The binder, an antibody Fv, covers a mixed surface on a bacterial divalent cation tolerance protein. Helices bearing charged and polar side chains make up one part of it, and strands and loops in which aromatic residues lie among charged ones make up the rest.

Target sequence: MVAEHVIVTSTTDSEAAAGELAARVIEERLGACAQVVGPVTSVYRWEGEVRTDREWRVEVKTTAGRVAALAERIKQLHGYDLPEVIATPIEGGSAEYLAWVTTESGNGG

Starting design: VH: QVQLVQSGAEVKKPGASVKVSCKAFGYNFLFYKMHWVRQAPGQGLEWVGWIFPLNGDTRYAQKFQGRVTMTRDTSISTAYMELSRLRSDDTAVYYCARRNGFRRRAWRDYWGQGTMVTVSS VL: DIQMTQSPSSVSASVGDRVTIACQASQSILDDFNWYQQRPGKAPQLLIYKASNLESGVPSRFSGSGSGTDFTLTINSLQPEDFATYYCQQFKKAIVTFGGGTKLEIK

Backbone model:
Amino acid sequence: MVAEHVIVTSTTDSEAAAGELAARVIEERLGACAQVVGPVTSVYRWEGEVRTDREWRVEVKTTAGRVAALAERIKQLHGYDLPEVIATPIEGGSAEYLAWVTTESGNGG
Amino acid sequence: QVQLVQSGAEVKKPGASVKVSCKAFGYNFLFYKMHWVRQAPGQGLEWVGWIFPLNGDTRYAQKFQGRVTMTRDTSISTAYMELSRLRSDDTAVYYCARRNGFRRRAWRDYWGQGTMVTVSS
Amino acid sequence: DIQMTQSPSSVSASVGDRVTIACQASQSILDDFNWYQQRPGKAPQLLIYKASNLESGVPSRFSGSGSGTDFTLTINSLQPEDFATYYCQQFKKAIVTFGGGTKLEIK
Repeated sequence: MVAEHVIVTSTTDSEAAAGELAARVIEERLGACAQVVGPVTSVYRWEGEVRTDREWRVEVKTTAGRVAALAERIKQLHGYDLPEVIATPIEGGSAEYLAWVTTESGNGG
Repeated sequence: QVQLVQSGAEVKKPGASVKVSCKAFGYNFLFYKMHWVRQAPGQGLEWVGWIFPLNGDTRYAQKFQGRVTMTRDTSISTAYMELSRLRSDDTAVYYCARRNGFRRRAWRDYWGQGTMVTVSS
Repeated sequence: DIQMTQSPSSVSASVGDRVTIACQASQSILDDFNWYQQRPGKAPQLLIYKASNLESGVPSRFSGSGSGTDFTLTINSLQPEDFATYYCQQFKKAIVTFGGGTKLEIK
């Protein structure tokens, strides 16, 4: 089964940056709801070293059809050279809520 | 050690093109945008644009749109900036620079030595 | 896009003086803001990143402050090597703009 709704996730290095990203993608109707979650502890290997950072996650509820546009827009708005932008399928939910996500994730047409 | 080594000085006539190279050492070339910045004699710093080596994406300052092309060769970790239809006011030192835009904790900035491009008739 | 207005364009000062340099963005850039130092004949060097963080090896007499649109570089107790040109830079939305520069000259 192909998921019609998804959560697109990205991370930033400050809560203010995450909030701005969330606001911009919702204002542009690339998603219906964006949540800022954090701080989170990020542990990763980069340039041969294990690093630990404090980050803020942005979670955007949207439709599968909007993922490409949303991902591109996140890359444009993001301060990182290689930002996390991944989509996770929503396997189900209340019909009314998911219908609302579809309605608010449209490009106006 | 991170190092950016640029090609040598160029003298060009108006209307010609110049292509400056920037070879990267000591880091993973693919994962950092390479910026180009120029400085005319006695003037301030002027951003030309960037290229992201991983996928070849570019962004150019509006002033250079249509005249600049940035490319890279990932097999030799080298970025290129080509500026066409040169004018005398393109005379400047051209720098490549890598910024650490991935994560903020280990912010490091590395600049090439600069390439003097002289445009004269 | 985003304009960076840097002031003053030059300042004359003596060793030991305190100097403040200002930079204003035409719209909010949060803390996507750097300061660079350029000594004569050399490439620019990053001095302060993300508005207030000193780059490795930069003396503590340098400090940066500000967020949004108004940013300040302060140099306490000037040393001979601090006579240089200083540039602010914004990097919001992956578009880069430099300020016009401030030349710090010995009085």

All structures and effects come from computational assessment of a predicted interface, not from measurement. Binder residues are marked HC (heavy chain) or LC (light chain), and unmarked residues belong to the target. Numbering is sequential along each chain and follows no antibody scheme. Each variant is made from and compared with the reference, the best design up to that point.

With tyrosine in place of LC Lys92, in CDR-L3, the variant ranks about level with the starting design. The lysine forms a salt bridge with Glu20, on a target helix, whereas the tyrosine hydrogen-bonds to that glutamate and rests against it. A neutral donor with some added packing apparently compensates for the lost charge pair. The lysine is retained.

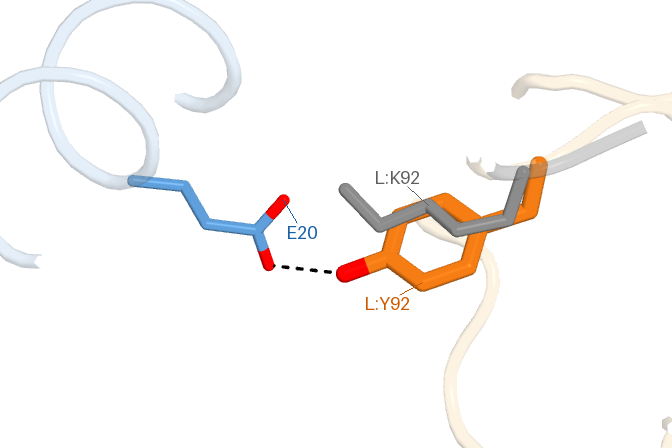
Tyrosine in place of LC Lys92 beside Glu20, with the old side chain in gray, the new one in orange and the target in blue. Here and below, any dashes link polar atoms that lie close in one sampled model; the description keeps to bonds found in a majority of the models.

Histidine in place of HC Arg104, in CDR-H3, leaves predicted affinity essentially unchanged. The arginine lies against Asp13 in a target loop, while the shorter histidine only grazes the strand residues Tyr44, Arg51 and Asp53. The Asp13 contact therefore seems to contribute little, and the starting design remains the reference.

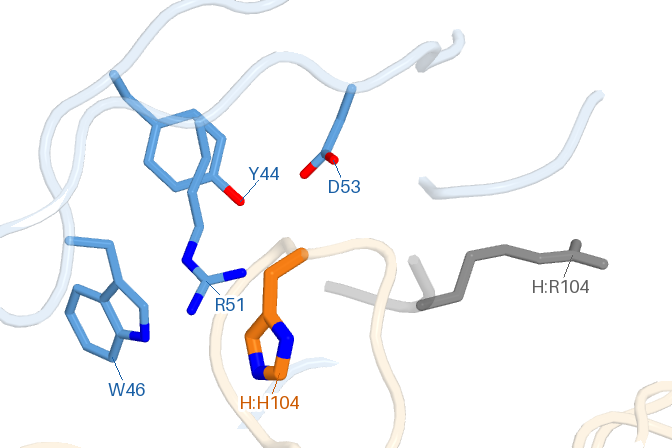
Histidine in place of HC Arg104 near Tyr44, Trp46, Arg51 and Asp53, with the earlier binder superposed on the new pose.

A variant with tryptophan in place of HC Ala106, also in CDR-H3, is predicted to bind about as tightly as the reference. The alanine has no consistent partner, but the indole reaches Arg51 and hydrogen-bonds to Asp53. Nearby, HC Arg103 gains packing against Glu55, and HC Arg104 loses its contact with Asp13. These gains and losses may offset one another. The substitution is not carried forward.

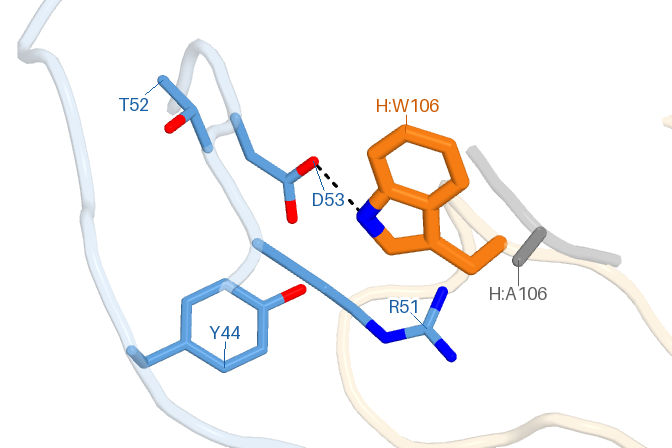
Tryptophan in place of HC Ala106, shown with Tyr44, Arg51, Thr52 and Asp53.

With lysine in place of HC Phe52, in CDR-H2, predicted affinity decreases. The phenyl ring sits against Asp81 and Leu82 in a target loop. No reliable pose is obtained for the lysine variant, so its contacts cannot be described. Although a positive charge might seem suited to Asp81, a flexible, charged side chain probably replaces the broad nonpolar face of the ring poorly. Phenylalanine stays.

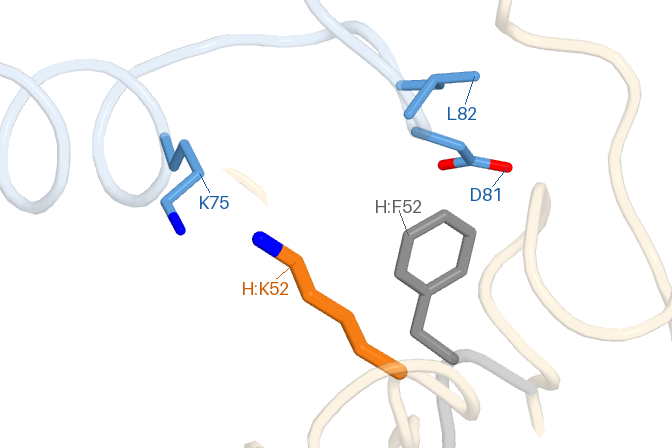
Lysine in place of HC Phe52, shown with Lys75, Asp81 and Leu82.

Threonine in place of HC Phe102, in CDR-H3, gives a variant that is expected to be a stronger binder. The phenylalanine contacts Tyr44, Trp46 and Leu82, whereas the threonine merely brushes Trp46, so the contacts alone do not explain the gain. One possibility is that a smaller side chain lets the loop settle more comfortably against the target. This variant becomes the reference.

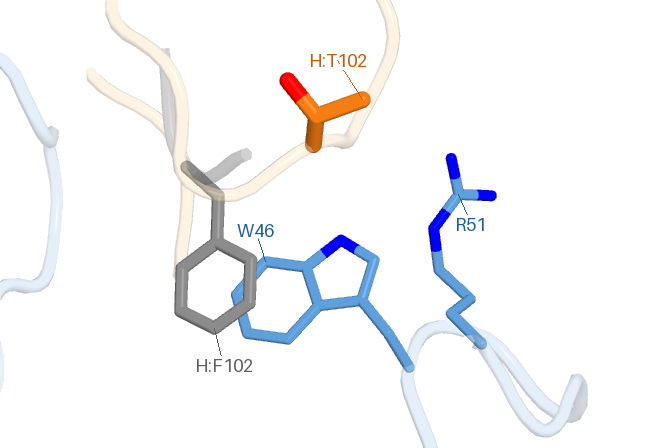
Threonine in place of HC Phe102 near Trp46 and Arg51, with the earlier binder superposed on the new pose.

Glutamine in place of HC Arg99, near the start of CDR-H3, has no clear effect on the ranking. Both side chains make only marginal contact with Asp81. The arginine forms no salt bridge with that aspartate, which may be why removing its charge costs so little. The reference keeps arginine.

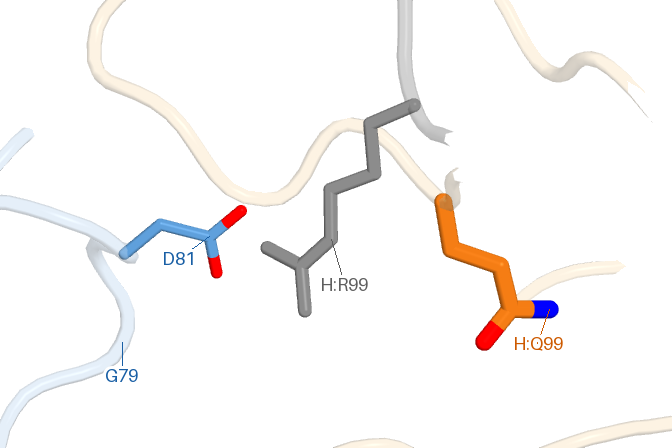
Glutamine in place of HC Arg99, shown with Gly79 and Asp81.

The variant carrying aspartate in place of HC Thr102 is predicted to bind more weakly. Where the threonine lightly touches Trp46, the aspartate lies against Arg51 and forms a salt bridge with it. It also comes close to the like-charged Asp53, and neighboring HC Arg103 loses its packing against Tyr44. Repulsion, the lost packing and the cost of desolvating a carboxylate plausibly outweigh the new ion pair. Threonine is retained.

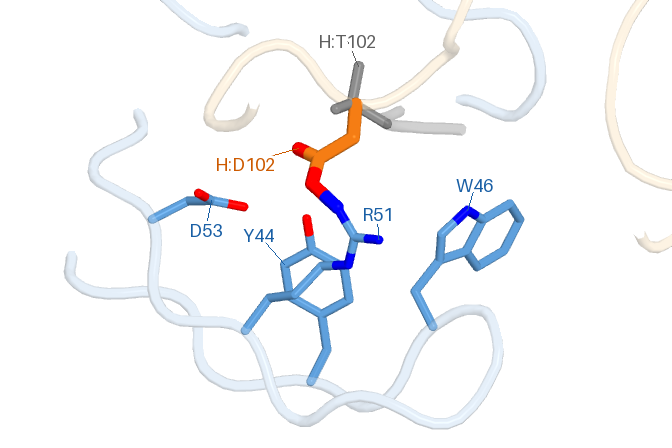
Aspartate in place of HC Thr102, shown with Tyr44, Trp46, Arg51 and Asp53.

With tryptophan in place of HC Arg103, the next residue of CDR-H3, predicted affinity stays about the same. In the reference, the arginine lies along Tyr44 and Trp46 and pairs with Glu55. The tryptophan keeps only the Trp46 contact. Either aromatic packing makes up for the salt bridge or that bridge is worth little to begin with, and the reference is unchanged.

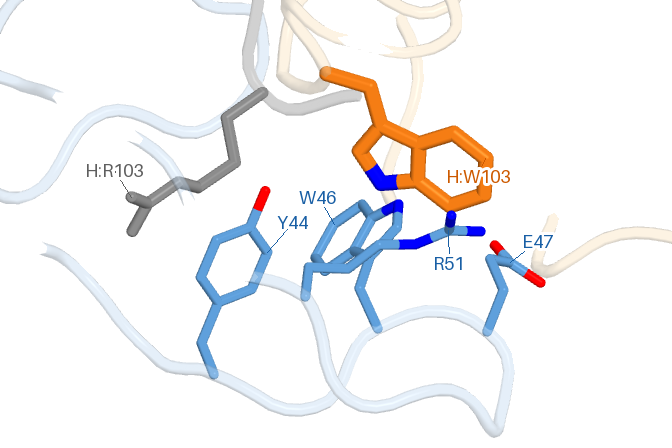
Tryptophan in place of HC Arg103 near Tyr44, Trp46, Glu47 and Arg51, with the earlier binder superposed on the new pose.

Threonine in place of HC Phe52 yields a variant that is expected to be a far weaker binder. The ring rests on Leu82 in the current reference, and the variant cannot be placed on the target with confidence. Since lysine also ranks lower here, the likely requirement is a large hydrophobic surface to cover the leucine, which a short polar side chain cannot supply. Without a dependable pose this remains an inference. Phenylalanine is again kept.

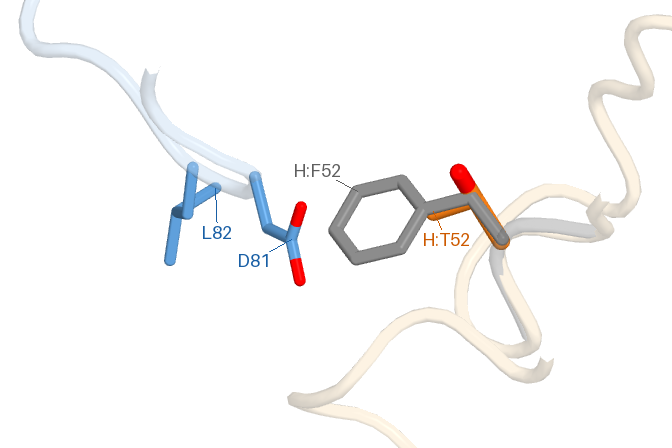
Threonine in place of HC Phe52 near Asp81 and Leu82, with the variant superposed on the pose of the earlier design.

A variant with methionine in place of HC Tyr27, in CDR-H1, ranks lower than the reference. The tyrosine only just reaches Glu47, the methionine makes no persistent target contact, and HC Arg98 gains a salt bridge with Glu47. These changes do not readily account for the decline. The aromatic ring may help to support the shape of CDR-H1, and it is retained.

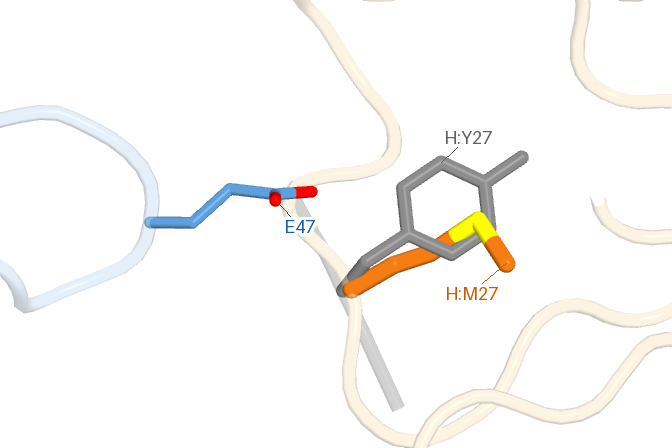
Methionine in place of HC Tyr27, shown with Glu47.

With asparagine in place of LC Ala94, in CDR-L3, predicted affinity increases. The alanine makes only glancing contact with Gln76. The asparagine hydrogen-bonds to the backbone of Lys75, Gln76 and His78, where a target helix gives way to a loop. Helix ends commonly leave backbone groups without partners, and a side-chain amide can satisfy them as a methyl group cannot, which probably explains the gain. The substitution joins HC Thr102 in the new reference.

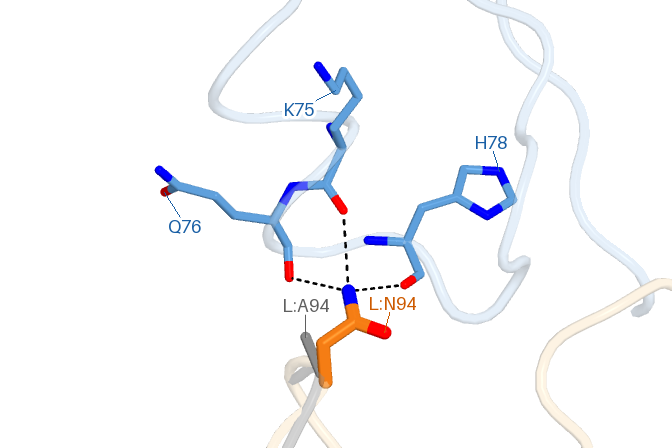
Asparagine in place of LC Ala94, shown with Lys75, Gln76 and His78.

Phenylalanine in place of HC Thr102 restores the starting residue, and the variant is predicted to bind more weakly. In this reference the threonine sits against Trp46 and Asp81, while the phenylalanine contacts Trp46 and Leu82. The preference for threonine thus holds with either alanine or asparagine at LC position 94. Together with the aspartate result, this suggests a site suited to a compact, uncharged side chain. Threonine stays.

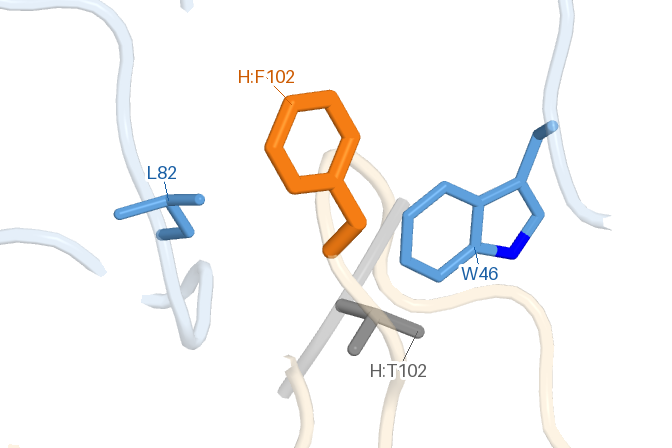
Phenylalanine in place of HC Thr102 near Trp46 and Leu82, with the earlier binder superposed on the new pose.

The variant with tyrosine in place of LC Lys93, in CDR-L3, ranks higher. The lysine holds its positive charge close to that of Arg24. The tyrosine instead hydrogen-bonds to Glu20 and Arg24 and lies against Leu77, all on target helices. Its hydroxyl can both donate and accept hydrogen bonds, which suits adjacent acidic and basic residues. Relief of repulsion and the new contacts may each contribute, and this variant becomes the reference.

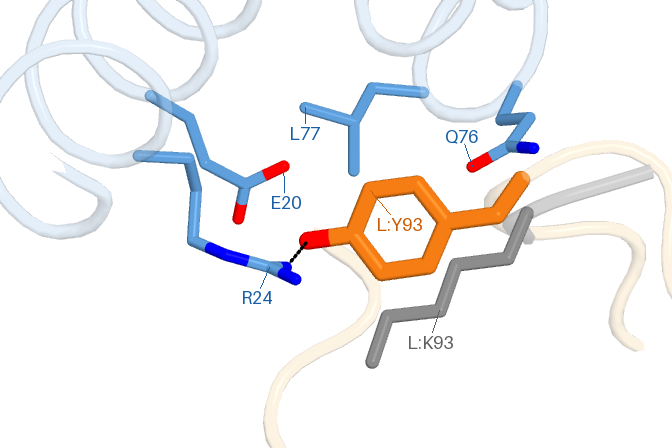
Tyrosine in place of LC Lys93, shown with Glu20, Arg24, Gln76 and Leu77.

Tyrosine in place of HC Arg103 makes no appreciable difference to predicted affinity. The arginine now rests against Tyr44, and the tyrosine extends that contact to Glu55 and Tyr80. As tryptophan is also neutral here, the position appears to accept several large side chains without rewarding the additional packing. The substitution is not adopted.

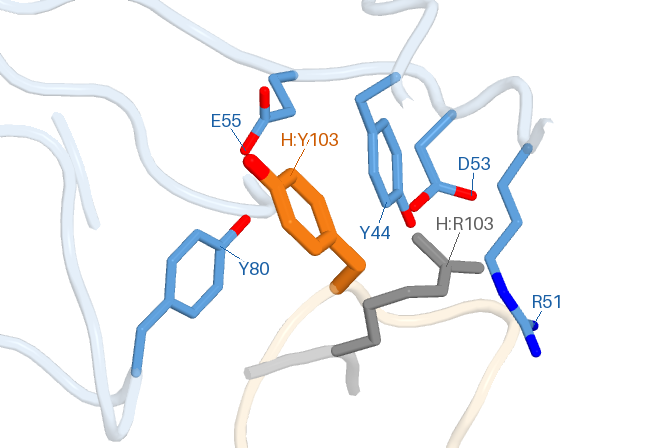
Tyrosine in place of HC Arg103, shown with Tyr44, Arg51, Asp53, Glu55 and Tyr80.

With lysine in place of HC Arg99, the variant is expected to be about as strong a binder as the reference. The charge is conserved, but the faint contact with Asp81 disappears. Like the glutamine variant, this implies that the position adds little directly to the interface. Arginine remains.

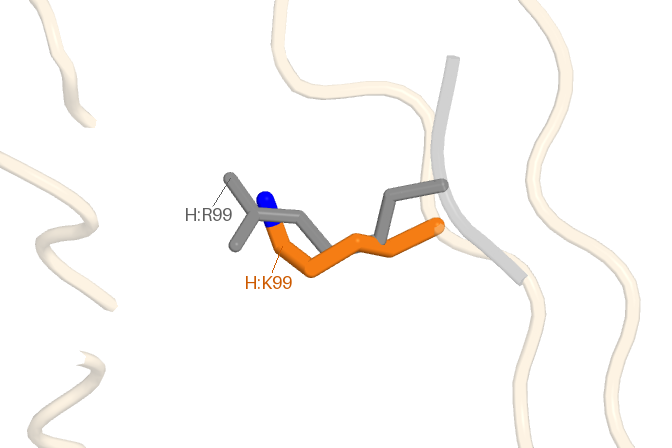
Lysine in place of HC Arg99, with no target residue near enough to be drawn.

Leucine in place of LC Tyr93 decreases predicted affinity. The leucine preserves the contact with Leu77 but cannot hydrogen-bond to Glu20 or Arg24, and added packing of HC Thr102 against Asp81 does not make up the difference. Because leucine is also uncharged, the advantage of tyrosine seems to go beyond removing the repulsion with Arg24 and probably involves its hydroxyl. Tyrosine is kept.

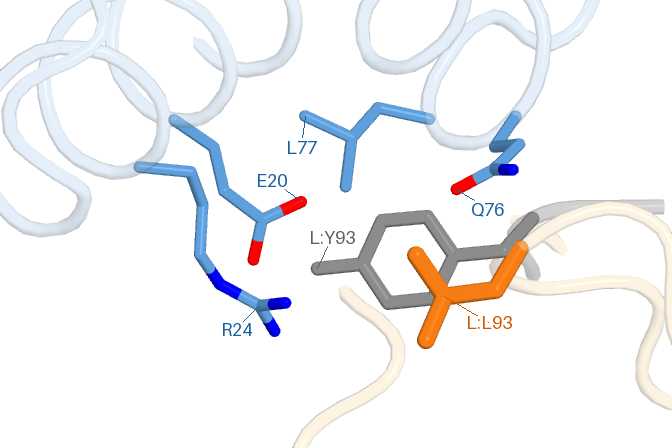
Leucine in place of LC Tyr93, shown with Glu20, Arg24, Gln76 and Leu77.

Histidine in place of HC Arg104, this time in the current reference, gives a variant of about equal rank. Here the arginine only skims Tyr80, whereas the histidine lies against Arg51 and hydrogen-bonds to it. The same substitution is therefore neutral in two backgrounds despite differing contacts, which suggests that this part of CDR-H3 is only loosely engaged. It is not carried forward.

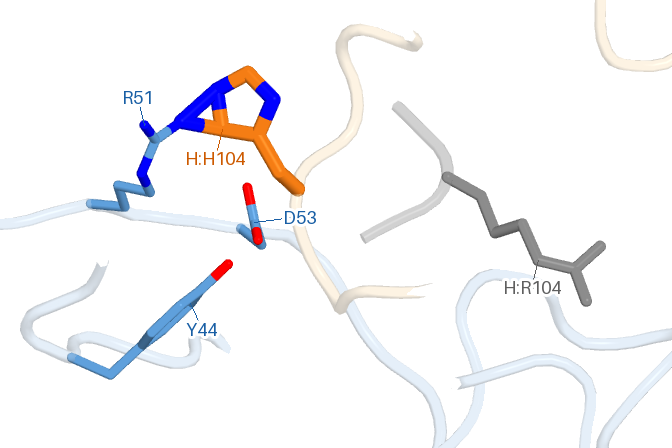
Histidine in place of HC Arg104 near Tyr44, Arg51 and Asp53, with the earlier binder superposed on the new pose.

The best design overall combines threonine in place of HC Phe102, tyrosine in place of LC Lys93 and asparagine in place of LC Ala94. It ranks far higher than the starting design, and its interface is predicted with confidence.

Final design: VH: QVQLVQSGAEVKKPGASVKVSCKAFGYNFLFYKMHWVRQAPGQGLEWVGWIFPLNGDTRYAQKFQGRVTMTRDTSISTAYMELSRLRSDDTAVYYCARRNGTRRRAWRDYWGQGTMVTVSS VL: DIQMTQSPSSVSASVGDRVTIACQASQSILDDFNWYQQRPGKAPQLLIYKASNLESGVPSRFSGSGSGTDFTLTINSLQPEDFATYYCQQFKYNIVTFGGGTKLEIK

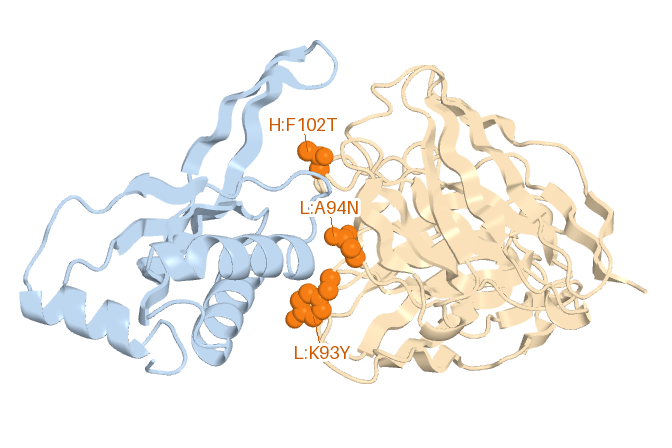
The whole final complex, with the target in pale blue, the binder in pale orange and the side chains that differ from the starting design as orange spheres.

The predictions favor a binder whose heavy chain covers the patch around Trp46, Asp81 and Leu82. HC Phe31 lies against Trp46 and Leu82, HC Tyr32 contacts and hydrogen-bonds to Trp46 and Glu47, and the backbones of HC Lys33 and HC Gly101 hydrogen-bond to Asp81, although no substitution tests these positions. HC position 52 favors a large hydrophobic ring over Leu82, and HC position 102 a compact, neutral residue such as threonine beside Trp46. Tyrosine is preferred to methionine at HC position 27 despite its marginal contact.

On the helical side, the predictions favor neutral hydrogen-bonding side chains at LC positions 93 and 94. Tyrosine at the first spans Glu20 and Arg24 while resting on Leu77. Asparagine at the second reaches the target backbone, at His78 in the final model. Salt bridges from LC Lys50 to Asp13 and from LC Lys92 to Glu20 accompany them, though tyrosine serves about equally well at LC position 92.

The models disfavor lysine and especially threonine at HC position 52, a bulky ring or a negative charge at HC position 102, and either a positive charge or a purely aliphatic side chain at LC position 93. The substitutions examined at HC positions 99, 103, 104 and 106 leave predicted affinity about the same even when they add contacts, so an extra contact is not in itself evidence of a better design.